# Side-chain swaps in a minibinder against a DUF4268 protein

## The target and its site

The target is a DUF4268 domain-containing protein from a Flavobacteriales bacterium, and the sequence used may be one domain of it. The site is a largely helical surface with a hydrophobic center and an acidic rim.

Target sequence: MWSKEESRNRKMRFFTNFGIYMKKYIPEYGEKIRWVNYRTGVNDIKFKIECQKKISRVCIDIVHKDQSIREIFYEQFEEFKSILNQSMDEMVWIKKYRLDSGYYIARIYTELTGPSINSESDWGEIYCFIEKNLIALHEFWEVSQDIFRDLDN

Starting minibinder, 81 residues: NKKREILRKTFAEMAEAVLDVMNALRPNMTKESKKELKAIAKKHVKQVRKKGPDEYEKELKEFKKDLKEFVKKFKEELEKQ

The predicted pose of the binder on its target:
């Protein structure tokens, strides 16, 4: 049983060590990638890592306040569904996902169930899961970003 | 707007073709080959932006030709190793 401070410190260590784990992808030339706070270049699209007891997720979040605009972005992602499913783990597609805050987003995510952030012996398996899916998502985003940027206009 | 929708679909087809090549070649792709592949895509995205919808299918054909040449060159260099 963990105090709030102990849980916060573990989460900080987890993501610090994940950053070190991902250093193998630092290019010899070019801009360093922020894997934990990924810069999509499109304000209404976020790539999120969520790690909780027995659940870890890699998420594409469409966060615009207007539902009709969220659906335009979501429909563009749907044109890529087949190729995303080939490169990433099985994804769940939710047009209207309610956050704990009560706000709605669209969320497309893959998850690993079982391994826990609360067990440091599980961290390696969680890192491998996040790594595979973030690298695939990054490669997709490098060729697709401009398409979504045009939609934002 | 139909022009805008056709443009988005053209870009989506181009991006999917690049990703298909990356996935097919992944075990042997280097940072240099990925950069070259992305440069081919960027070149043709620029051409599509300059052209009207009547020319998109022709530009897609030229793009796919360049991708086939990239894959052929990549496989030939891999076999020499």
């Amino acid at each position: 049983m963990w105090s709030k401070e102990e849980s916060r410190n573990r989460k900080m260590r987890f993501f610090t060590n994940f950053g070190i784990y991902m250093k193998k992808y630092i290019p010899e030339y070019g801009e360093k990638i922020r894997w934990v706070n990924y810069r999509t270049g499109v304000n209404d699209i976020k790539f999120k890592i969520e790690c909780q007891k027995k659940i870890s997720r890699v998420c594409i979040d469409i966060v615009h306040k207007d539902q009709s605009i969220r659906e335009i972005f979501y429909e563009q992602f749907e044109e890529f569904k087949s190729i995303l499913n080939q490169s990433m783990d099985e994804m769940v597609w939710i047009k209207k996902y309610r956050l704990d805050s009560g706000y709605y987003i669209a969320r497309i995510y893959t998850e690993l169930t079982g391994p826990s952030i609360n067990s440091e012996s599980d961290w390696g398996e969680i890192y491998c899961f996040i790594e595979k899916n973030l690298i695939a998502l990054h490669e997709f985003w490098e060729v697709s970003q401009d398409i979504f940027r045009d939609l934002d206009n | 707007n139909k022009k805008r929708e056709i443009l988005r679909k053209t870009f989506a087809e181009m991006a999917e073709a690049v990703l298909d090549v990356m996935n097919a070649l992944r075990p042997n792709m280097t940072k240099e080959s990925k950069k070259e592949l992305k440069a081919i895509a960027k070149k043709h995205v620029k051409q599509v932006r300059k052209k009207g919808p009547d020319e998109y299918e022709k530009e897609l054909k030229e793009f796919k030709k360049d991708l086939k040449e990239f894959v052929k060159k990549f496989k030939e260099e891999l076999e020499k190793q």

Helix 1 of the starting binder lies across the hydrophobic center, where its F11, A12, A15, E16, V18 and L19 together cover target F80, I83, F140, V143 and I147. From helix 2, binder K38 and R49 form salt bridges with target E142 and D150, respectively.

All structures and binding effects described here, however plausible, are computed predictions rather than measurements. Each mutant is made from, and compared with, the best design so far, called the incumbent.

## Helix 1 and its supporting helices

L19Y is likely an improvement in predicted binding. On binder helix 1, the leucine rests against target I83, F140 and V143. The tyrosine keeps only I83 of these but forms a hydrogen bond with target S87, while binder K31 comes into contact with target Y29. A ring tipped with a hydroxyl plausibly suits this boundary between nonpolar and polar surface. The swap is carried forward.

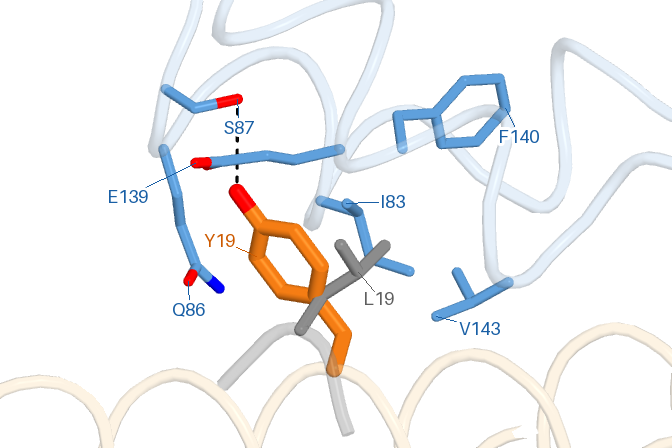
L19Y is shown with the old side chain in gray, the new one in orange, and target residues including I83, S87, F140 and V143 in blue. Dashes in these pictures mark polar contacts in a single prediction; some don't hold up in repeat predictions, and the text doesn't count them.

M22R+K64L, compared with the incumbent, is predicted to enhance affinity for the target. Binder M22 on helix 1 only grazes target V143, whereas arginine lies against target E142 and forms salt bridges with E139 and E142. Binder A15 and Y19 gain packing on target V143, although binder K38 loses its packing on E142 and R49 its bridge to D150. Position 64 on helix 3 has no stable target contact in either form. Charge pairing is a reasonable explanation, but neither swap is tested alone. Both are kept.

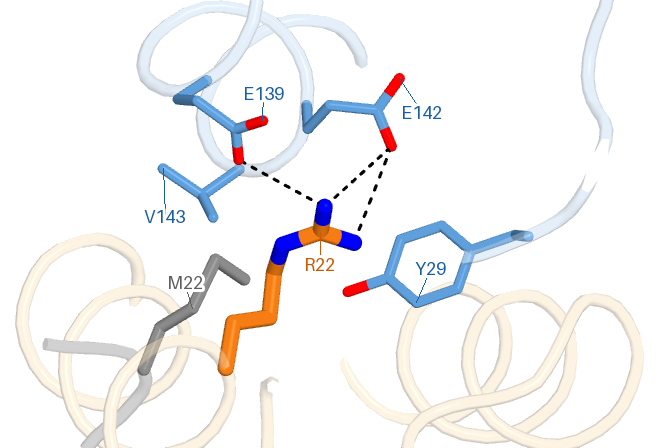
M22R is shown beside target Y29, E139, E142 and V143.

With R4K, the modelled complex seems more loosely bound. Binder R4, early in helix 1, just brushes target I72, and lysine makes no lasting contact. Binder R8 loses its packing on target E79, and R22 loses its bridge to E139 and its packing on E142. Meanwhile binder K34 reaches target E28 and R49 regains its bridge to D150. Since the charge is unchanged, arginine's reach or shape may matter here. The incumbent stands.

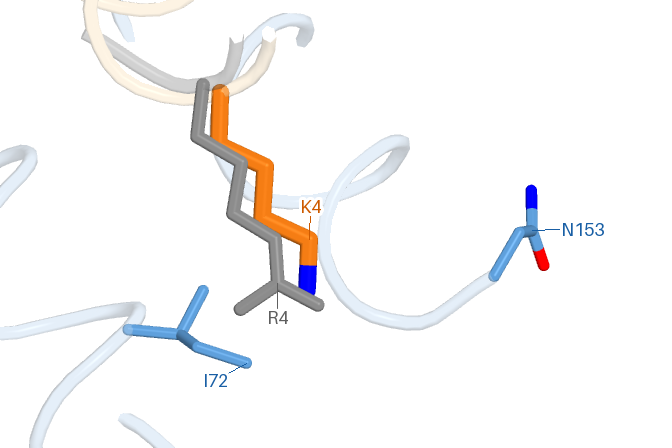
R4K is shown with target I72 and N153.

E16L+V45A appears to impair computed binding to the target. Leucine at binder position 16 touches target I83 just as glutamate does, while alanine on helix 2 gives up the valine's marginal contact with target D146 and I147. Binder R22 trades its bridge to target E139 and packing on E142 for packing and a backbone hydrogen bond at E139. The extra hydrophobicity at 16 finds no new partner, but the cost cannot be assigned to either swap, and both are dropped.

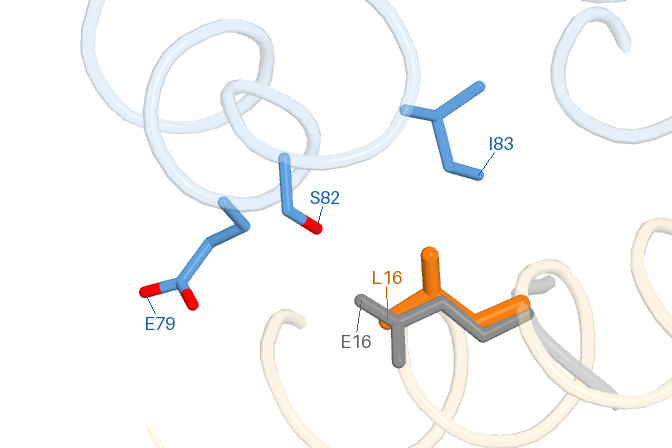
E16L is shown near target E79, S82 and I83.

Y19K+R49I is likely a large setback for predicted binding. In the incumbent, binder Y19 covers target I83 and V143, while binder R49 lies against target D150 and L151 and hydrogen-bonds to the backbone of I147 and D150. The mutant cannot be placed reliably on the target, so its contacts are unknown. A charge facing the hydrophobic center and a nonpolar group facing the acidic rim could each be mismatched. Neither swap is retained.

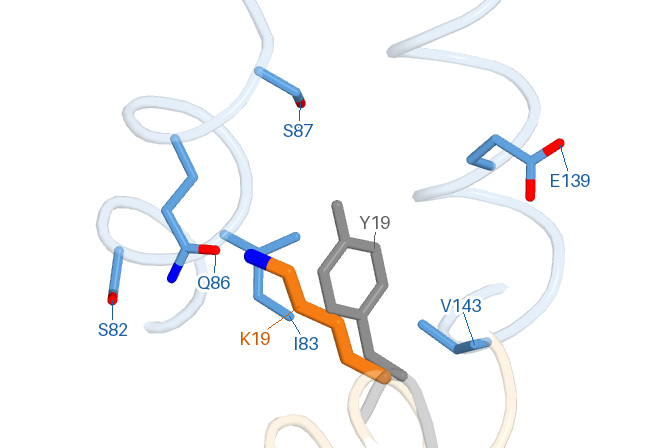
Y19K, laid onto the earlier design's pose, is shown with target residues including I83, S87 and V143.

## The acidic rim and the connecting loop

R26L is predicted to reduce affinity relative to the incumbent. From the loop after helix 1, binder R26 leans on target E28 and forms a salt bridge with E139. Leucine holds no steady contact with the target, which suggests that this acidic corner favors a long, positive side chain. The arginine stays.

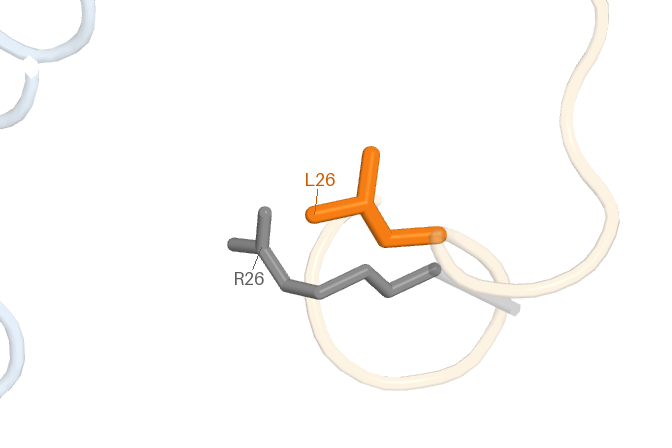
R26L is shown with the old binder laid onto the new pose and no target residue close enough to draw.

With R22H, the overall complex seems more loosely bound in the prediction. Histidine forms a hydrogen bond with target Y29 but surrenders the arginine's bridges to E139 and E142, and binder A15 loses contact with target V143. Shorter and mostly uncharged at neutral pH, histidine is probably a poorer partner for the glutamates. The swap is discarded.

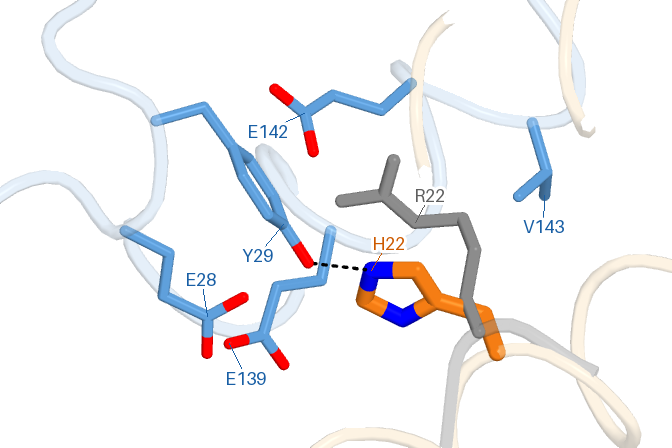
R22H is shown among target E28, Y29, E139, E142 and V143.

K42R appears to improve modelled binding to the target. The lysine on binder helix 2 scarcely reaches target D146, whereas arginine settles against it and forms a salt bridge, despite approaching the like charge of target R149. The broad guanidinium group may engage the aspartate more readily in this design. This mutant becomes the incumbent.

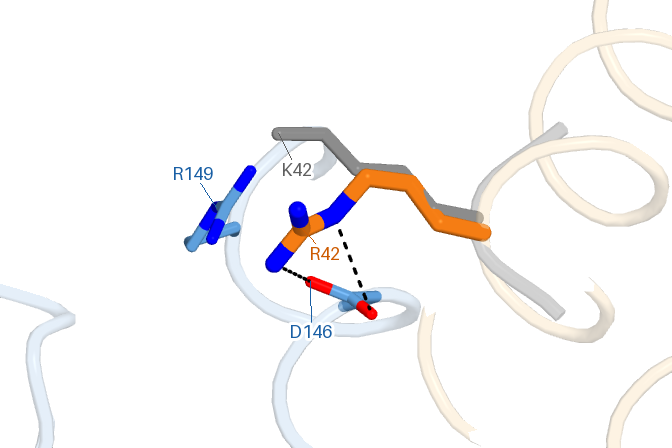
K42R is shown with target D146 and R149.

## The periphery and the edge of the hydrophobic patch

E57I is likely a setback for computed affinity. Neither residue at this position on binder helix 3 has a stable target contact. Elsewhere, binder R26 loses a bridge to target E28 and K38 a hydrogen bond to target Q145, while binder K31 gains packing on Y29. Any effect is presumably indirect, and the contacts do not show how it arises. The glutamate is retained.

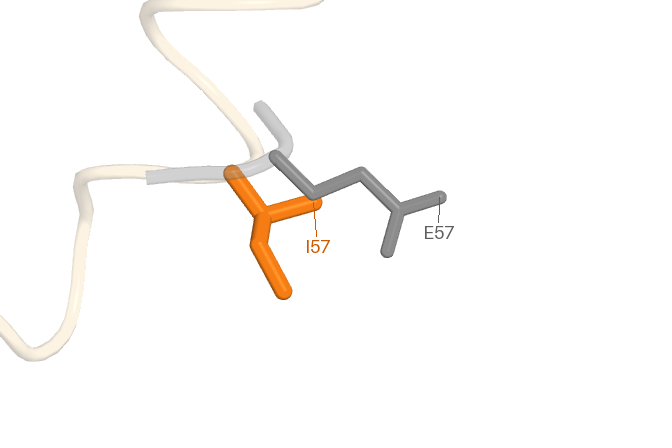
E57I is shown with no target residue near enough to draw.

E16I, set against the incumbent, is predicted to lower affinity for the target. Isoleucine meets target I83, as the glutamate already does, and adds no partner. Binder R22 again shifts from its salt bridge with target E139 toward that residue's backbone, and binder K38 loses its hydrogen bond to Q145. Hydrophobicity at position 16 seems insufficient by itself, and the incumbent is unchanged.

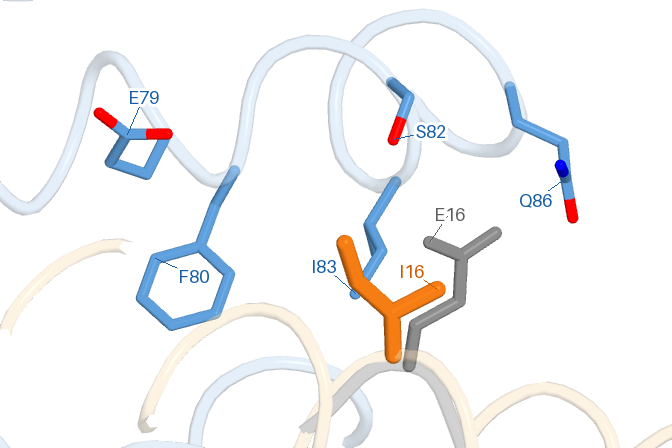
E16I is shown near target E79, F80, S82, I83 and Q86.

With T30A, the predicted complex seems far more loosely bound. Binder T30, in the loop just before helix 2, only skims target Y29, and alanine makes no persistent contact. Binder A15 loses target V143 and R22 its bridge to E139, though binder K31 gains Y29. These changes hardly explain so large a drop. Threonine often caps the start of a helix, so T30 may help hold helix 2 in place, and it is kept.

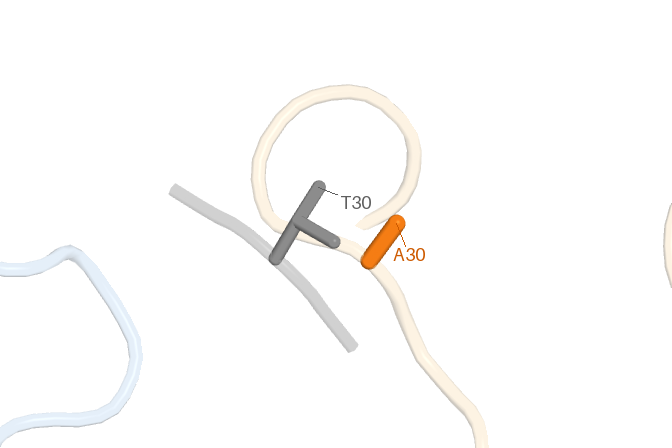
T30A is shown with no target residue within drawing range.

R4N appears to impair predicted binding severely. Asparagine loses the arginine's glancing contact with target I72, binder A15 parts from target V143, and binder R22 shifts toward the backbone of E139. Both replacements at position 4 thus fare worse, the short neutral one more so. Length, charge and asparagine's weak helix preference could all contribute, since direct contact explains little. R4 remains.

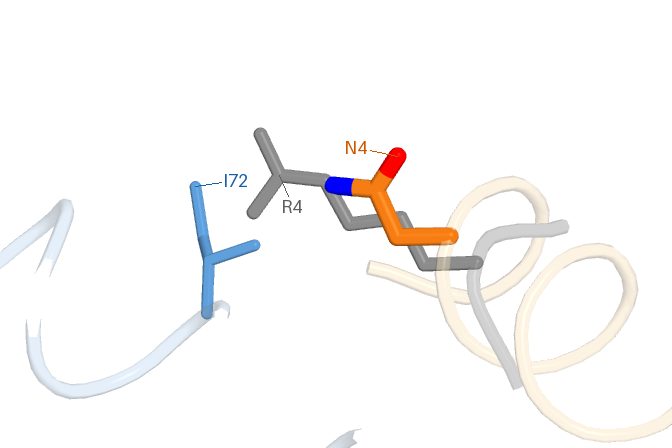
R4N is shown beside target I72.

## The contact faces of helices 1 and 2

E16I+K34F is likely an improvement in modelled affinity. Binder K34 on helix 2 lies against target Y29 and E31 and forms salt bridges with E31 and E142. Phenylalanine gives up those bridges and nests among target Y29, E142 and V143, plausibly extending the nonpolar interface. Binder I16 now reaches target F80 as well as I83. Binder R22 loses its bridge to target E139 and A15 its contact with V143, so neither contact looks indispensable.

Because E16I alone does worse on the same incumbent, K34F accounts for the reversal, although whether it needs the isoleucine is untested. Both swaps are carried forward.

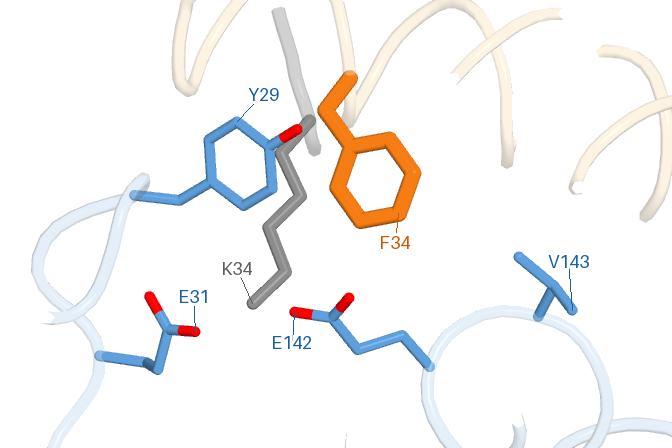
K34F is shown among target Y29, E31, E142 and V143.

R42H, compared with the incumbent, is predicted to roughly preserve affinity. The salt bridge to target D146 dwindles to a faint touch with histidine. Although arginine outperforms lysine earlier, the bridge seems dispensable in this design and may not fully explain that gain. The incumbent keeps R42.

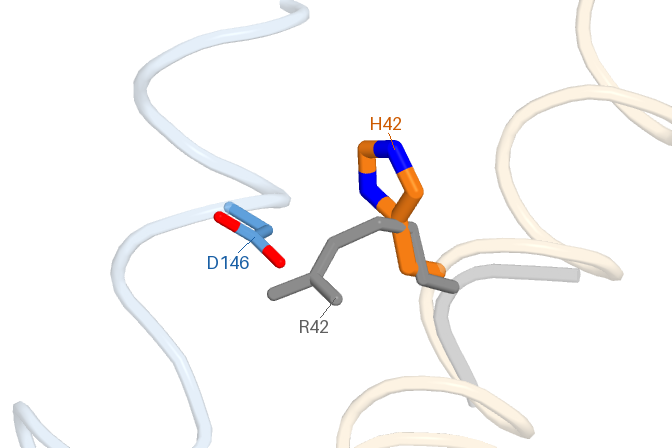
R42H is shown next to target D146.

With A15L, the computed complex seems more loosely bound. The alanine, midway along binder helix 1, touches target F80, and leucine additionally reaches V143, S144 and I147. Binder K9 and R42 also gain packing on target E79 and D146, respectively. However, binder A12 loses target F80, and I16 loses both F80 and I83. The larger side chain probably props its neighbors off the hydrophobic surface. Alanine is retained.

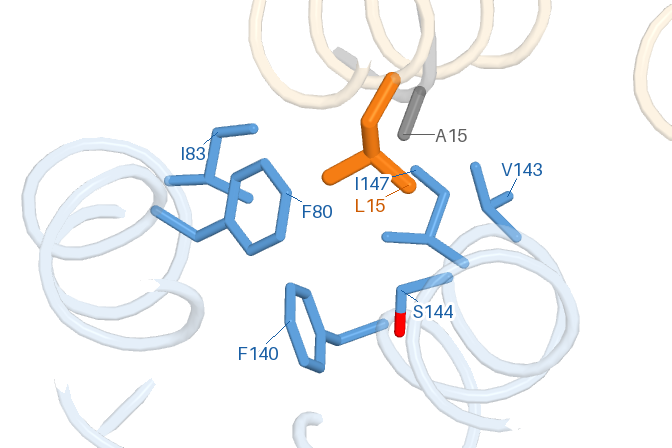
A15L is shown against target F80, I83, F140, V143, S144 and I147.

F11Y+R26E appears to impair modelled binding greatly. Tyrosine on binder helix 1 preserves the phenylalanine's packing on target I147 and adds a hydrogen bond to D150. In the binder loop, glutamate forfeits the arginine's bridges to target E28 and E139 and places a negative charge near E28, while binder M29 loses target Y29. Charge reversal is the more plausible cause, in line with R26L, but the swaps are not separated. Both are dropped.

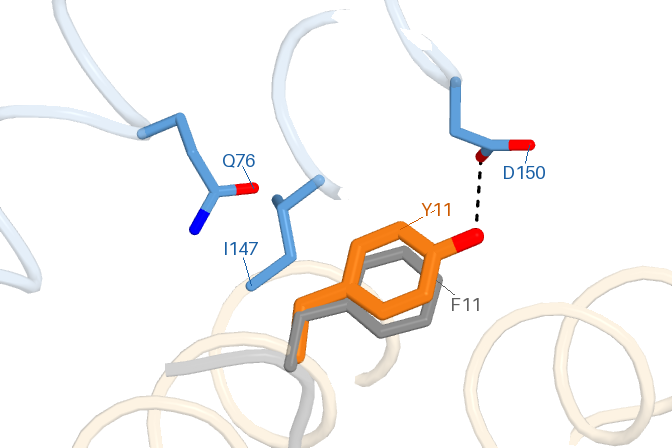
F11Y is shown with target Q76, I147 and D150.

F34M+R49L is likely a setback for predicted affinity. Methionine at binder position 34 keeps target Y29 but loses E142 and V143. Farther along helix 2, leucine touches target D150 as arginine does, though it cannot complement the charge. Binder F11 and V45 gain contact with target L151 and D150, respectively. The lost ring, the lost charge or both may be responsible, and the incumbent stands.

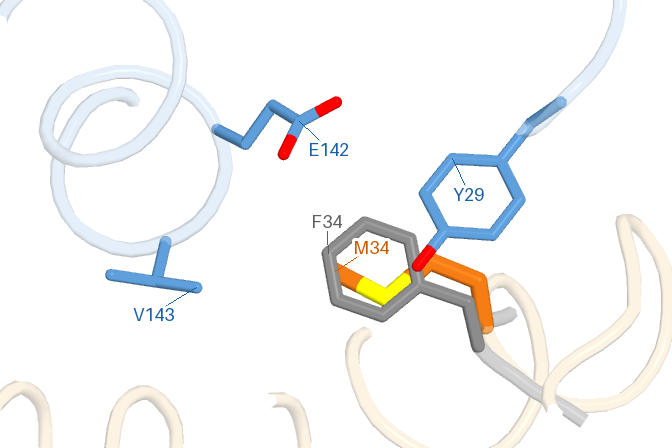
F34M is shown near target Y29, E142 and V143.

K3I, compared with the incumbent, is predicted to enhance affinity for the target. Neither lysine nor isoleucine makes a stable target contact from this position at the start of binder helix 1, so the contacts leave the gain unexplained. The swap is kept.

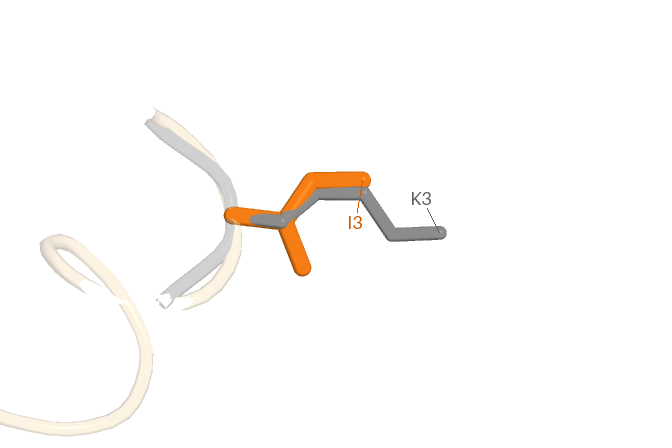
K3I is shown with no target residue close enough to appear.

## The complete interface

The best design overall is K3I+E16I+L19Y+M22R+K34F+K42R+K64L. It is predicted to bind far better than the starting minibinder, and its interface is modelled with confidence.

Final sequence: NKIREILRKTFAEMAIAVYDVRNALRPNMTKESFKELKAIARKHVKQVRKKGPDEYEKELKEFLKDLKEFVKKFKEELEKQ

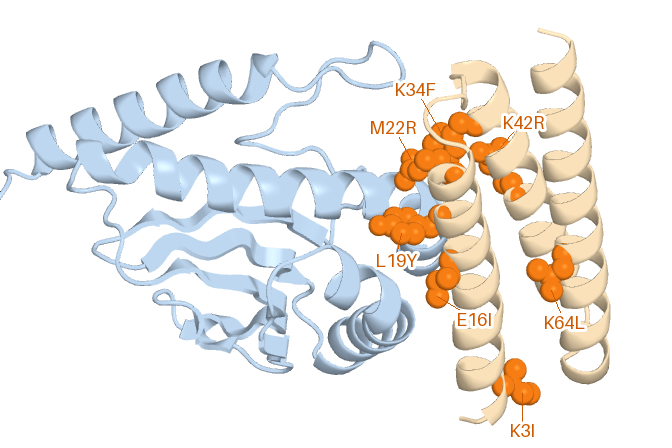
The final complex is shown with the target in pale blue, the binder in pale orange, and side chains that differ from the start as orange spheres.

The predictions favor a closely fitted nonpolar face on binder helix 1, with F11, A12, A15, I16, V18 and Y19 covering target F80, I83, V143 and I147. Position 15 does better small, and position 19 prefers tyrosine to leucine. On binder helix 2, an aromatic ring at 34 extends this face to target Y29. Isoleucine at 16 is favored only in the company of that ring.

Around this center, the favored design sets positive side chains against the acidic rim. Binder R8 pairs with target E75 and E79, K9 with E79, R22 with E142, R26 with E28 and E139, R42 with D146, and R49 with D150. Single swaps support arginine at 22 and 26, while 42 tolerates histidine. At the binder's margins, the predictions also favor I3, R4, T30 and E57 despite little or no target contact.

The predictions argue against added bulk at binder position 15, removing the positive charge at 22 or 26, and treating peripheral residues as freely replaceable. On the weaker evidence of paired swaps, they also disfavor lysine at 19, methionine at 34 and a nonpolar side chain at 49.